Interviewer: The target is a Pseudomonas phage tail assembly chaperone: MVARPSLNISLISALTVSTAEASARKAEAIERAWRSKMLESTQWLVIRDNEEMDMGEGTTLSAEQFKELLAYRQGLRDWPSTADFPNAEYRPVEPGWLEPVLQEHK

The starting nanobody, numbered sequentially, is: QVQLVESGGGLVQAGGSLRLSCAASGSTDSIELIGWYRQAPGKQRDFLAVIFNDGDKFYADSVKGRFTISRDNAKNTAYLQMNSLKVEDTAVYYCAADTNTGTRRRYWGQGTQVTVSS

Computed backbone of the complex, before any changes:
Amino acid sequence: MVARPSLNISLISALTVSTAEASARKAEAIERAWRSKMLESTQWLVIRDNEEMDMGEGTTLSAEQFKELLAYRQGLRDWPSTADFPNAEYRPVEPGWLEPVLQEHK
Amino acid sequence: QVQLVESGGGLVQAGGSLRLSCAASGSTDSIELIGWYRQAPGKQRDFLAVIFNDGDKFYADSVKGRFTISRDNAKNTAYLQMNSLKVEDTAVYYCAADTNTGTRRRYWGQGTQVTVSS
Repeated sequence: MVARPSLNISLISALTVSTAEASARKAEAIERAWRSKMLESTQWLVIRDNEEMDMGEGTTLSAEQFKELLAYRQGLRDWPSTADFPNAEYRPVEPGWLEPVLQEHK
Repeated sequence: QVQLVESGGGLVQAGGSLRLSCAASGSTDSIELIGWYRQAPGKQRDFLAVIFNDGDKFYADSVKGRFTISRDNAKNTAYLQMNSLKVEDTAVYYCAADTNTGTRRRYWGQGTQVTVSS
């Protein structure tokens, strides 16, 4: 009988865990970068609303849209602390009006 | 036309607590939200917290977990409960009310001084 080296089940398990940990760190980095980009890209809306309120001639966003913006940005700030982080399927949901507004801002 | 009066400011030691009040009068039915802001000498006015008519609340990161905004609808009064105060919290605190009668407007209170000593 030809002796064969036994497959080390403990070594395979350790490599599998190490690979899963590397994938999780990569996903976390992606989600943190996405979060930062969204906070940065929406900040001008907060600034504009404040400036419009200071001018006293009305605002572009309705009160409901402003509240939705604050809720979305709060969701972004809290994202790294949630149980579902960093699973992109469970990102905070943006208001439906936001994407068109960001596109027209360009 | 809305008038706002803050109260409850004062001197408190670091680690202490203080509760600010913002009493609204006038055309209060048009108020959609009440917010708290602060301004330290030589700095811009910073947003702290806001409460909407439906009770939804939002906080600045710098105060989340330490400050709590609330509202007593019967008294047309909003409160800011400030816990675990730091010297960096020293500022004049302002409340503001946003109204909507066809045009959104913001009305400010006079401010109340909060001083946190070490």

Designer: All structures and binding changes here are computed predictions, not measurements.

Interviewer: Should I expect the nanobody replacements D56W and R104V to boost binding?

Designer: No, expect a steep decline, with no reliable complex predicted. In CDR3, Arg104 forms a salt bridge with the target's Asp49, hydrogen-bonds to Thr59 and the Leu61 backbone, and lies against Met53. Valine is short and cannot make those polar bonds. Tryptophan also removes the salt bridge from CDR2's Asp56 to target Lys67, so either replacement could be responsible.

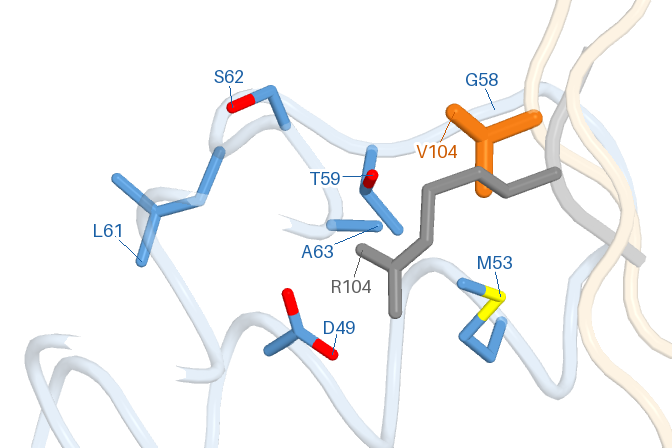
R104V near target Asp49, Met53 and Thr59, with the old side chain gray, the new one orange and target residues blue. Dashes in these pictures mark polar contacts in a single prediction; the text counts only contacts that most of the models share.

Interviewer: How should the mutant with D98E, N100E and T103I rank against the reference, our best design so far?

Designer: Above it in predicted binding, so it becomes the reference. In CDR3, Glu98 keeps the contact with target Met53, Glu100 now grazes Ser62 and Ala63, and Ile103 rests on Glu57 and Gly58, which threonine only brushed. The binder's Arg106 gains a salt bridge to target Asp54, though framework Asp61 fits less closely against target Arg77. A snugger CDR3 may explain the gain, but no single replacement can be credited.

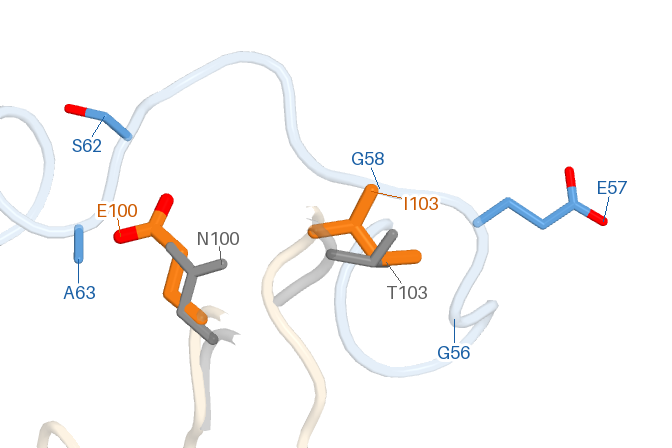
T103I and N100E near target Glu57, Gly58, Ser62 and Ala63.

Interviewer: Gain, loss or no change from E98Y, E100S and G102D?

Designer: A large predicted loss, with no dependable binding mode. Tyrosine may crowd the spot where Glu98 meets target Met53, and serine shortens a lightly engaged side chain. Gly102 has no stable contact, but aspartate could restrict the loop's flexibility.

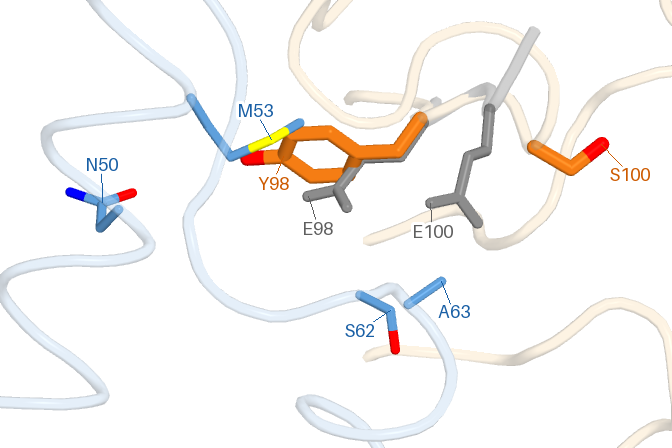
E98Y and E100S overlaid on the reference pose, near target Met53 and Ala63.

Interviewer: Should I expect E100H with R104H to boost binding?

Designer: No, expect a sharp decline and an uncertain placement. Glu100 makes little contact, so I suspect position 104. Histidine is shorter than arginine and mostly neutral, a poor partner for target Asp49.

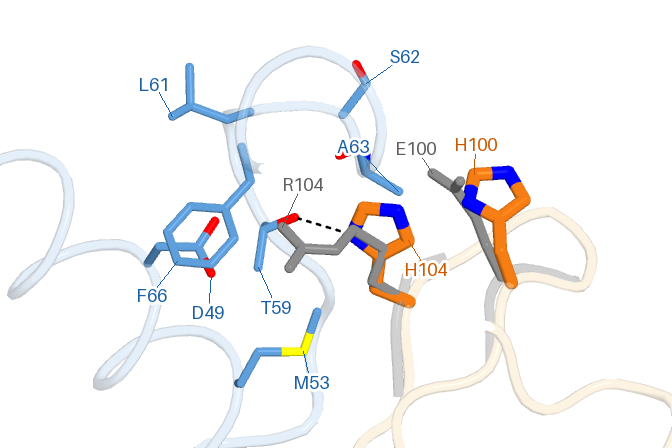
R104H and E100H near target Asp49, Thr59 and Ala63.

Interviewer: Where should F58V with R104K rank?

Designer: Far below the reference, with no convincing complex predicted. CDR2's Phe58 covers Lys67, Leu70 and Ala71 on a target helix, a surface valine is probably too small to span. Lysine keeps Arg104's charge but lacks its flat guanidinium group, which can donate hydrogen bonds in several directions.

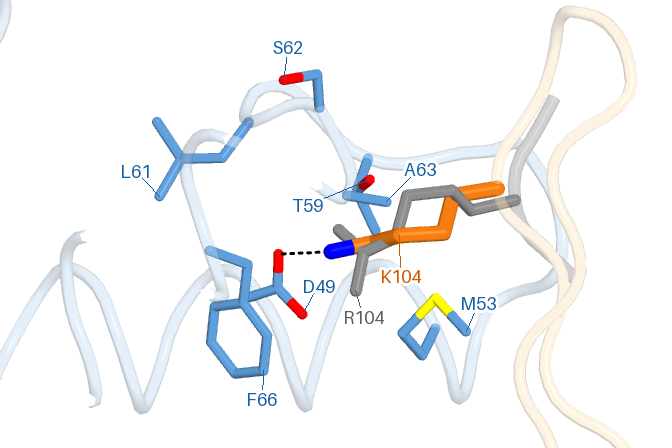
R104K near target Asp49, Thr59 and Leu61.

Interviewer: Gain, loss or no change from D54N, F58L and Y59A?

Designer: A large predicted loss, and the placement becomes unreliable even with Arg104 intact. Asparagine removes the charge that pairs binder Asp54 with target Lys67. Leucine gives up Phe58's ring, and alanine removes Tyr59's light contact with target Gln74. Together they probably loosen CDR2's hold on the helix.

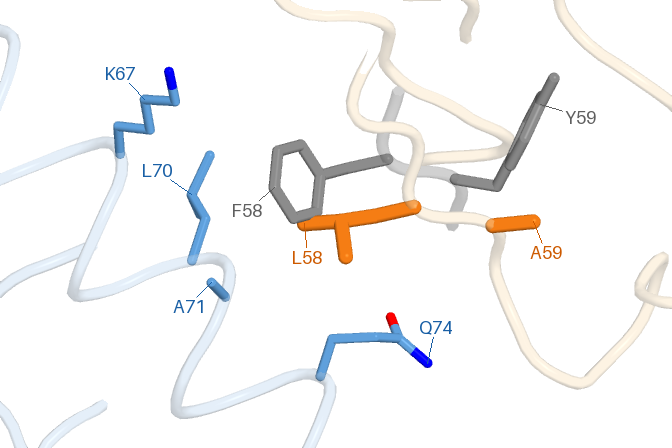
F58L and Y59A near target Lys67, Leu70, Ala71 and Gln74.

Interviewer: Should I expect S30I with E32K to boost binding?

Designer: Yes, a boost is likely, and both carry forward. Neither CDR1 position has a stable target contact before or after. Elsewhere, binder Tyr59 gains a backbone hydrogen bond to target Arg77, and binder Asp61 nestles against that arginine again. The effect seems indirect, and the contacts don't reveal its cause.

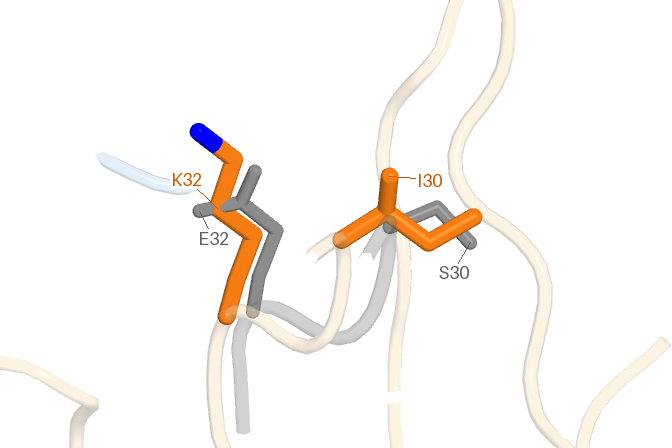
E32K and S30I, with no target residue close enough to draw.

Interviewer: How should D56T with K57T rank?

Designer: Level with the reference in predicted binding, so neither is kept. Thr56 still leans on target Lys67 without the salt bridge, suggesting that this charge is dispensable. Position 57 stays out of contact. The binder also loses the close fit of Phe58 against Lys67 and of Asp61 against Arg77.

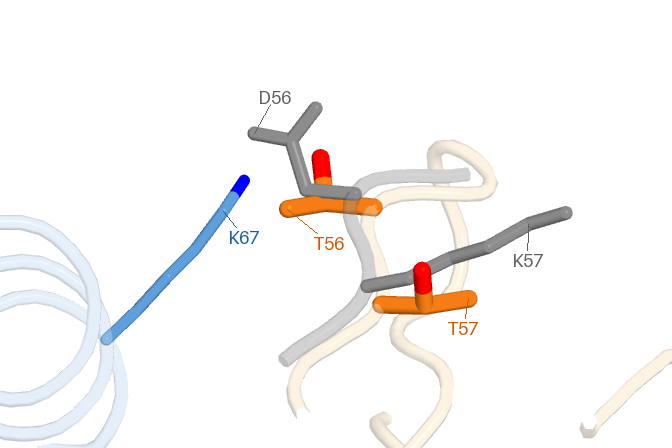
D56T and K57T near target Lys67.

Interviewer: Gain, loss or no change from F58W and R104W?

Designer: A large predicted loss, with no trustworthy pose. Tryptophan keeps position 58 aromatic but may fit the helix poorly. At 104 it offers bulk without the charge that suits target Asp49.

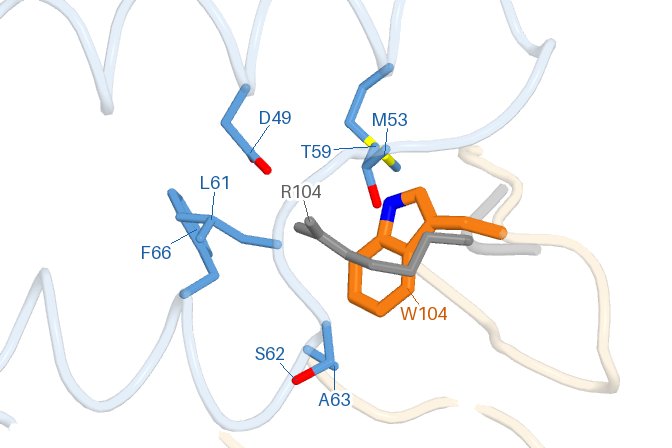
R104W overlaid on the reference pose, near target Asp49, Met53 and Phe66.

Interviewer: Should I expect F52G, D56E and R104K to boost binding?

Designer: No, expect a steep decline and no settled complex. Glycine removes the CDR2 ring that lies against target Lys67 and Leu70. Glu56 stays acidic and Lys104 stays basic, but preserving the charges does not rescue this combination.

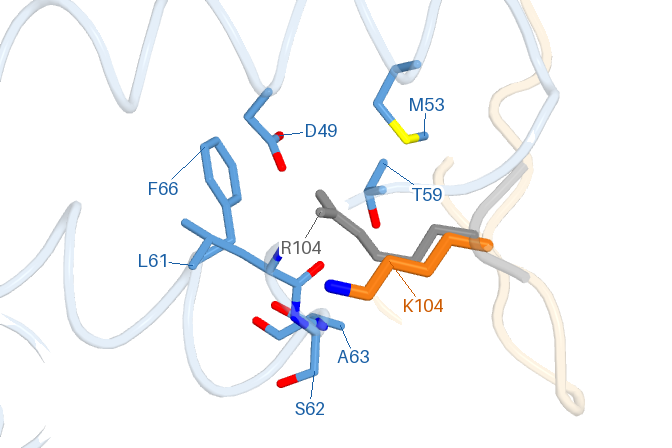
R104K overlaid on the reference pose, near target Asp49 and Thr59.

Interviewer: Where should F58M with R104G rank?

Designer: Far below the reference, with its predicted position in doubt. Methionine is hydrophobic but lacks Phe58's rigid face. Glycine removes the whole Arg104 side chain, including its contacts with target Met53, Ala63 and Phe66.

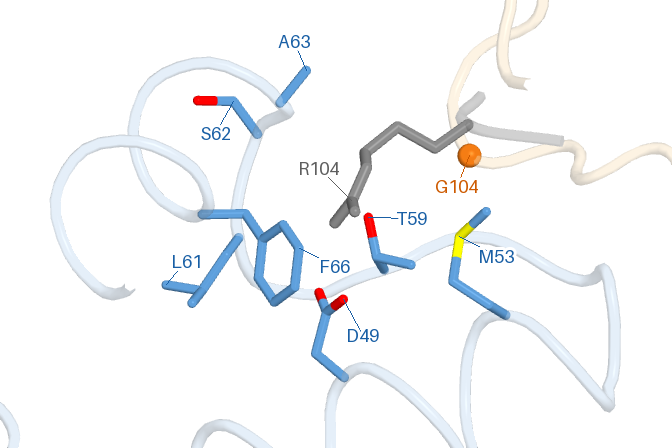
R104G overlaid on the reference pose, near target Met53, Ala63 and Phe66.

Interviewer: Gain, loss or no change from D56S, F58E and R104G?

Designer: A large predicted loss, without a credible pose. Besides deleting the arginine, this mutant puts a charge where Phe58 covers the target's nonpolar Leu70 and Ala71. Serine at 56 is probably the lesser problem, since threonine is tolerated.

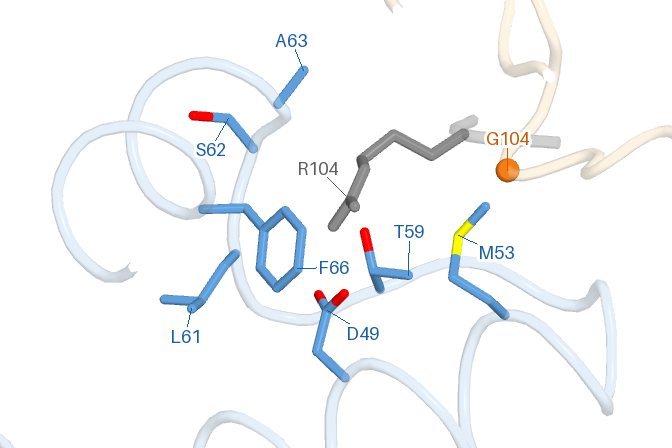
R104G overlaid on the reference pose, near target Asp49, Thr59 and Leu61.

Interviewer: Should I expect E98F with I103S to boost binding?

Designer: No, expect a sharp decline and an unreliable complex. Serine gives up most of the side chain that Ile103 lays on target Gly58. Phenylalanine might seem suited to target Met53, but both mutants with a ring at 98 fare badly, which hints at crowding.

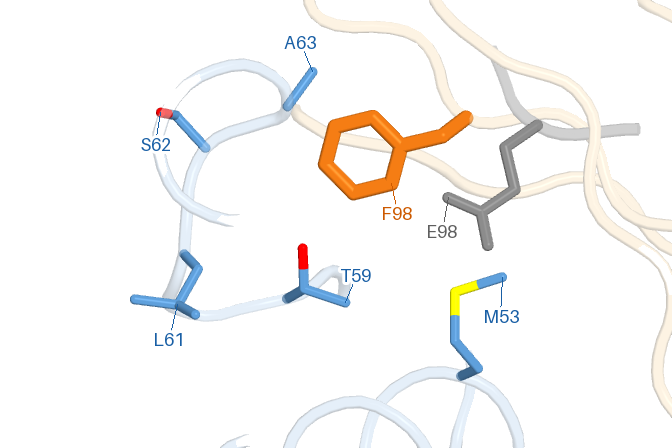
E98F near target Met53, Ser62 and Ala63.

Interviewer: How should F52R with R104N rank?

Designer: Far below the reference, with no firm placement predicted. Arg52 would put a positive charge beside target Lys67, where a nonpolar ring sat. Asn104 can hydrogen-bond but is neutral and probably too short to bridge target Asp49 and Thr59.

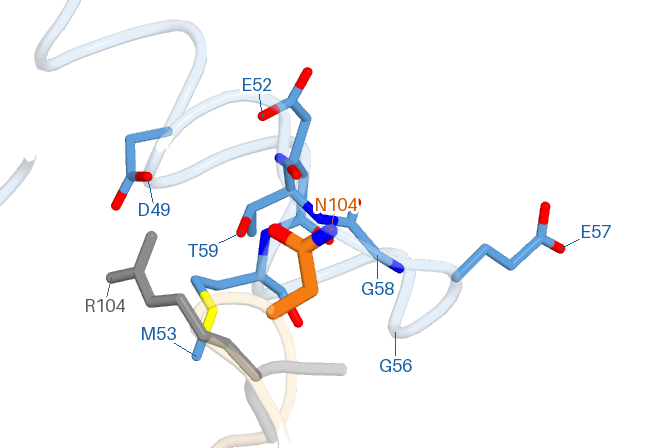
R104N overlaid on the reference pose, near target Asp49, Met53 and Thr59.

Interviewer: Gain, loss or no change from N53D and D56T?

Designer: A predicted gain, and this becomes the reference. Thr56 again touches target Lys67 without a salt bridge, while binder position 53 has no stable contact as either residue. Tyr59's backbone bond and Asp61's close fit to target Arg77 disappear, so the contacts don't explain the gain. D56T was level alongside K57T, so its partner seems to matter.

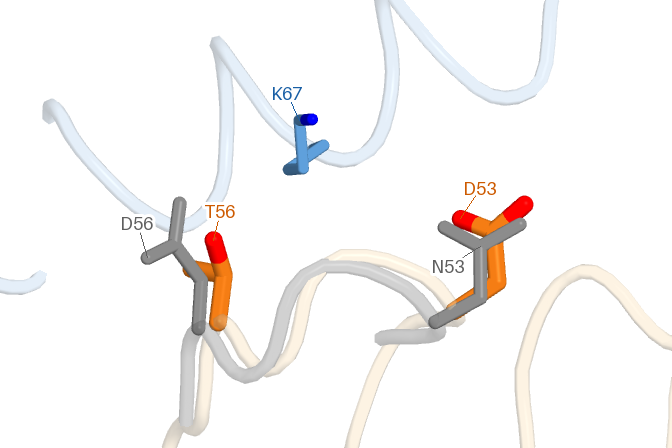
D56T and N53D near target Lys67.

Interviewer: Should I expect R104L with R106Y to boost binding?

Designer: No, expect a steep decline, with the pose unresolved. Arg106 hydrogen-bonds to target Asn50, lies on Met53 and pairs with Asp54. Leucine and tyrosine could still cover the methionine, but neither complements the acids around it.

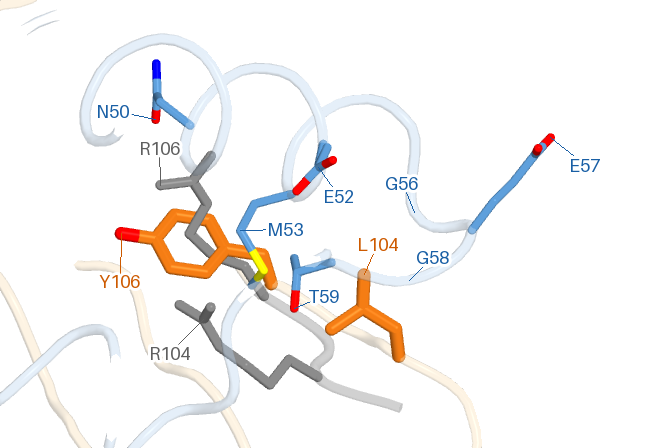
R104L and R106Y overlaid on the reference pose, near target Asn50 and Met53.

Interviewer: Where should F58A with R104E rank?

Designer: Far below the reference, with no reliable complex predicted. Alanine strips away the ring covering target Leu70 and Ala71. Glutamate reverses the charge at 104, probably repelling the target's Asp49.

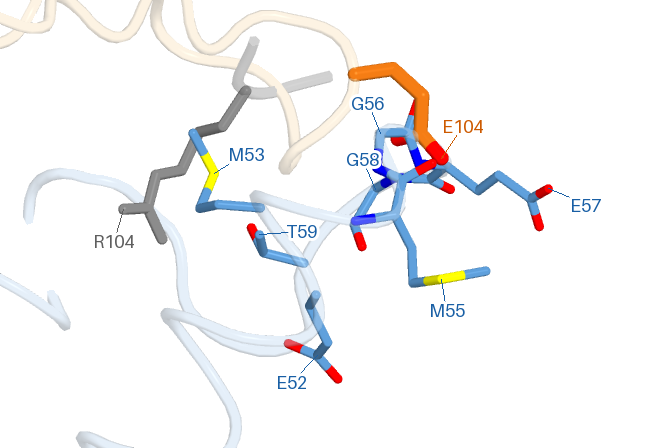
R104E overlaid on the reference pose, near target Glu52, Met53 and Glu57.

Interviewer: Gain, loss or no change from E98D and R104L?

Designer: A large predicted loss, with an uncertain binding mode. Aspartate at 98 already touched target Met53 in the starting design, so leucine's inability to make Arg104's polar bonds is the likelier cause.

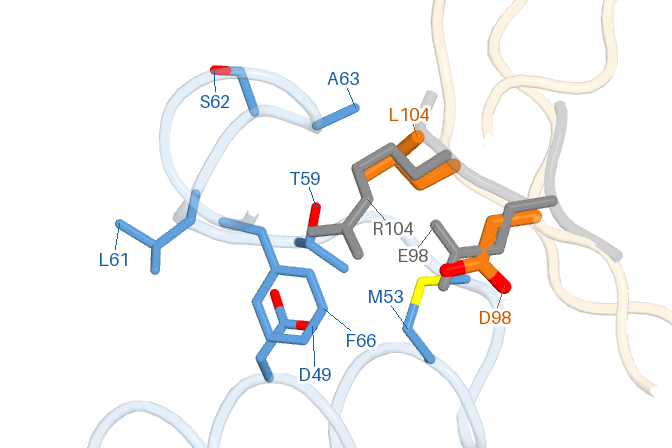
R104L and E98D overlaid on the reference pose, near target Asp49 and Met53.

Interviewer: Should I expect T56G, F58A and R106K to boost binding?

Designer: No, expect a sharp decline and no convincing pose. Glycine and alanine remove surface that meets target Lys67, Leu70, Ala71 and Gln74. Lysine may not reproduce Arg106's bonds to both Asn50 and Asp54 on the target.

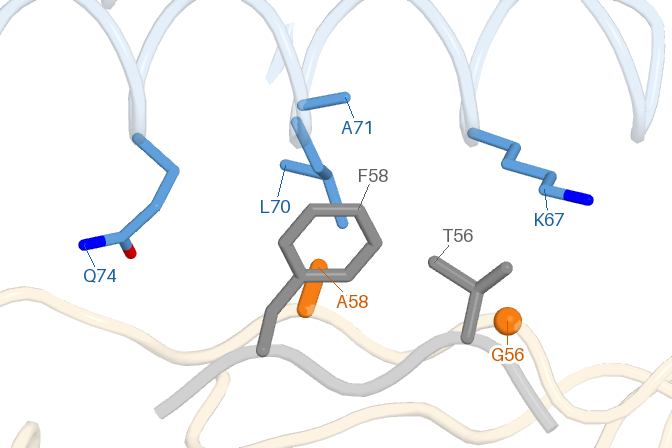
F58A and T56G near target Lys67, Leu70, Ala71 and Gln74.

Interviewer: Which design comes out best?

Designer: The one carrying S30I, E32K, N53D, D56T, D98E, N100E and T103I. Its predicted binding is far better than the start's, and its interface is modelled with confidence: QVQLVESGGGLVQAGGSLRLSCAASGSTDIIKLIGWYRQAPGKQRDFLAVIFDDGTKFYADSVKGRFTISRDNAKNTAYLQMNSLKVEDTAVYYCAAETETGIRRRYWGQGTQVTVSS

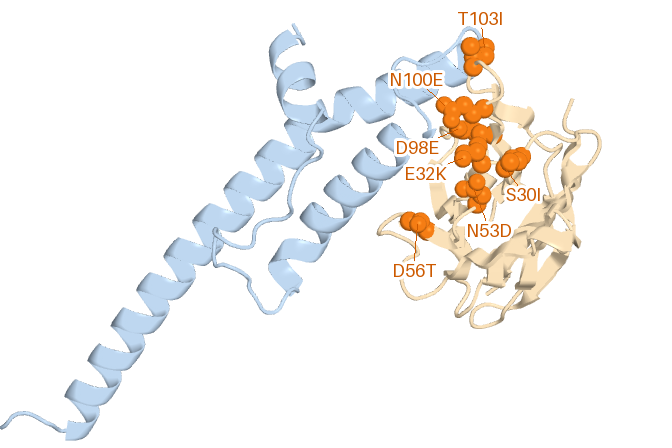
The final complex, with the target pale blue, the binder pale orange and changed side chains as orange spheres.

Interviewer: What does this target want from a binder?

Designer: In CDR3, the predictions favor arginines at 104 and 106, which lie over target Met53 and pair with Asp49 and Asp54. Around them they favor glutamates at 98 and 100, against target Met53 and Ala63, and isoleucine at 103 on the Gly58 loop.

In CDR2, they favor Phe52 and Phe58 against the target's Lys67 and Leu70, with binder Asp54 pairing with that lysine. Position 56 needs no charge, and threonine serves. Framework Asp61 and Lys64 complement the target's Arg77 and Asp78.

The predictions argue against replacing Arg104, even with lysine, against replacing either phenylalanine, and against rings at 98. Every such mutant carries other replacements too, so these warnings are inferences. The predicted gains all come from changing the periphery while leaving the central arginines and rings in place.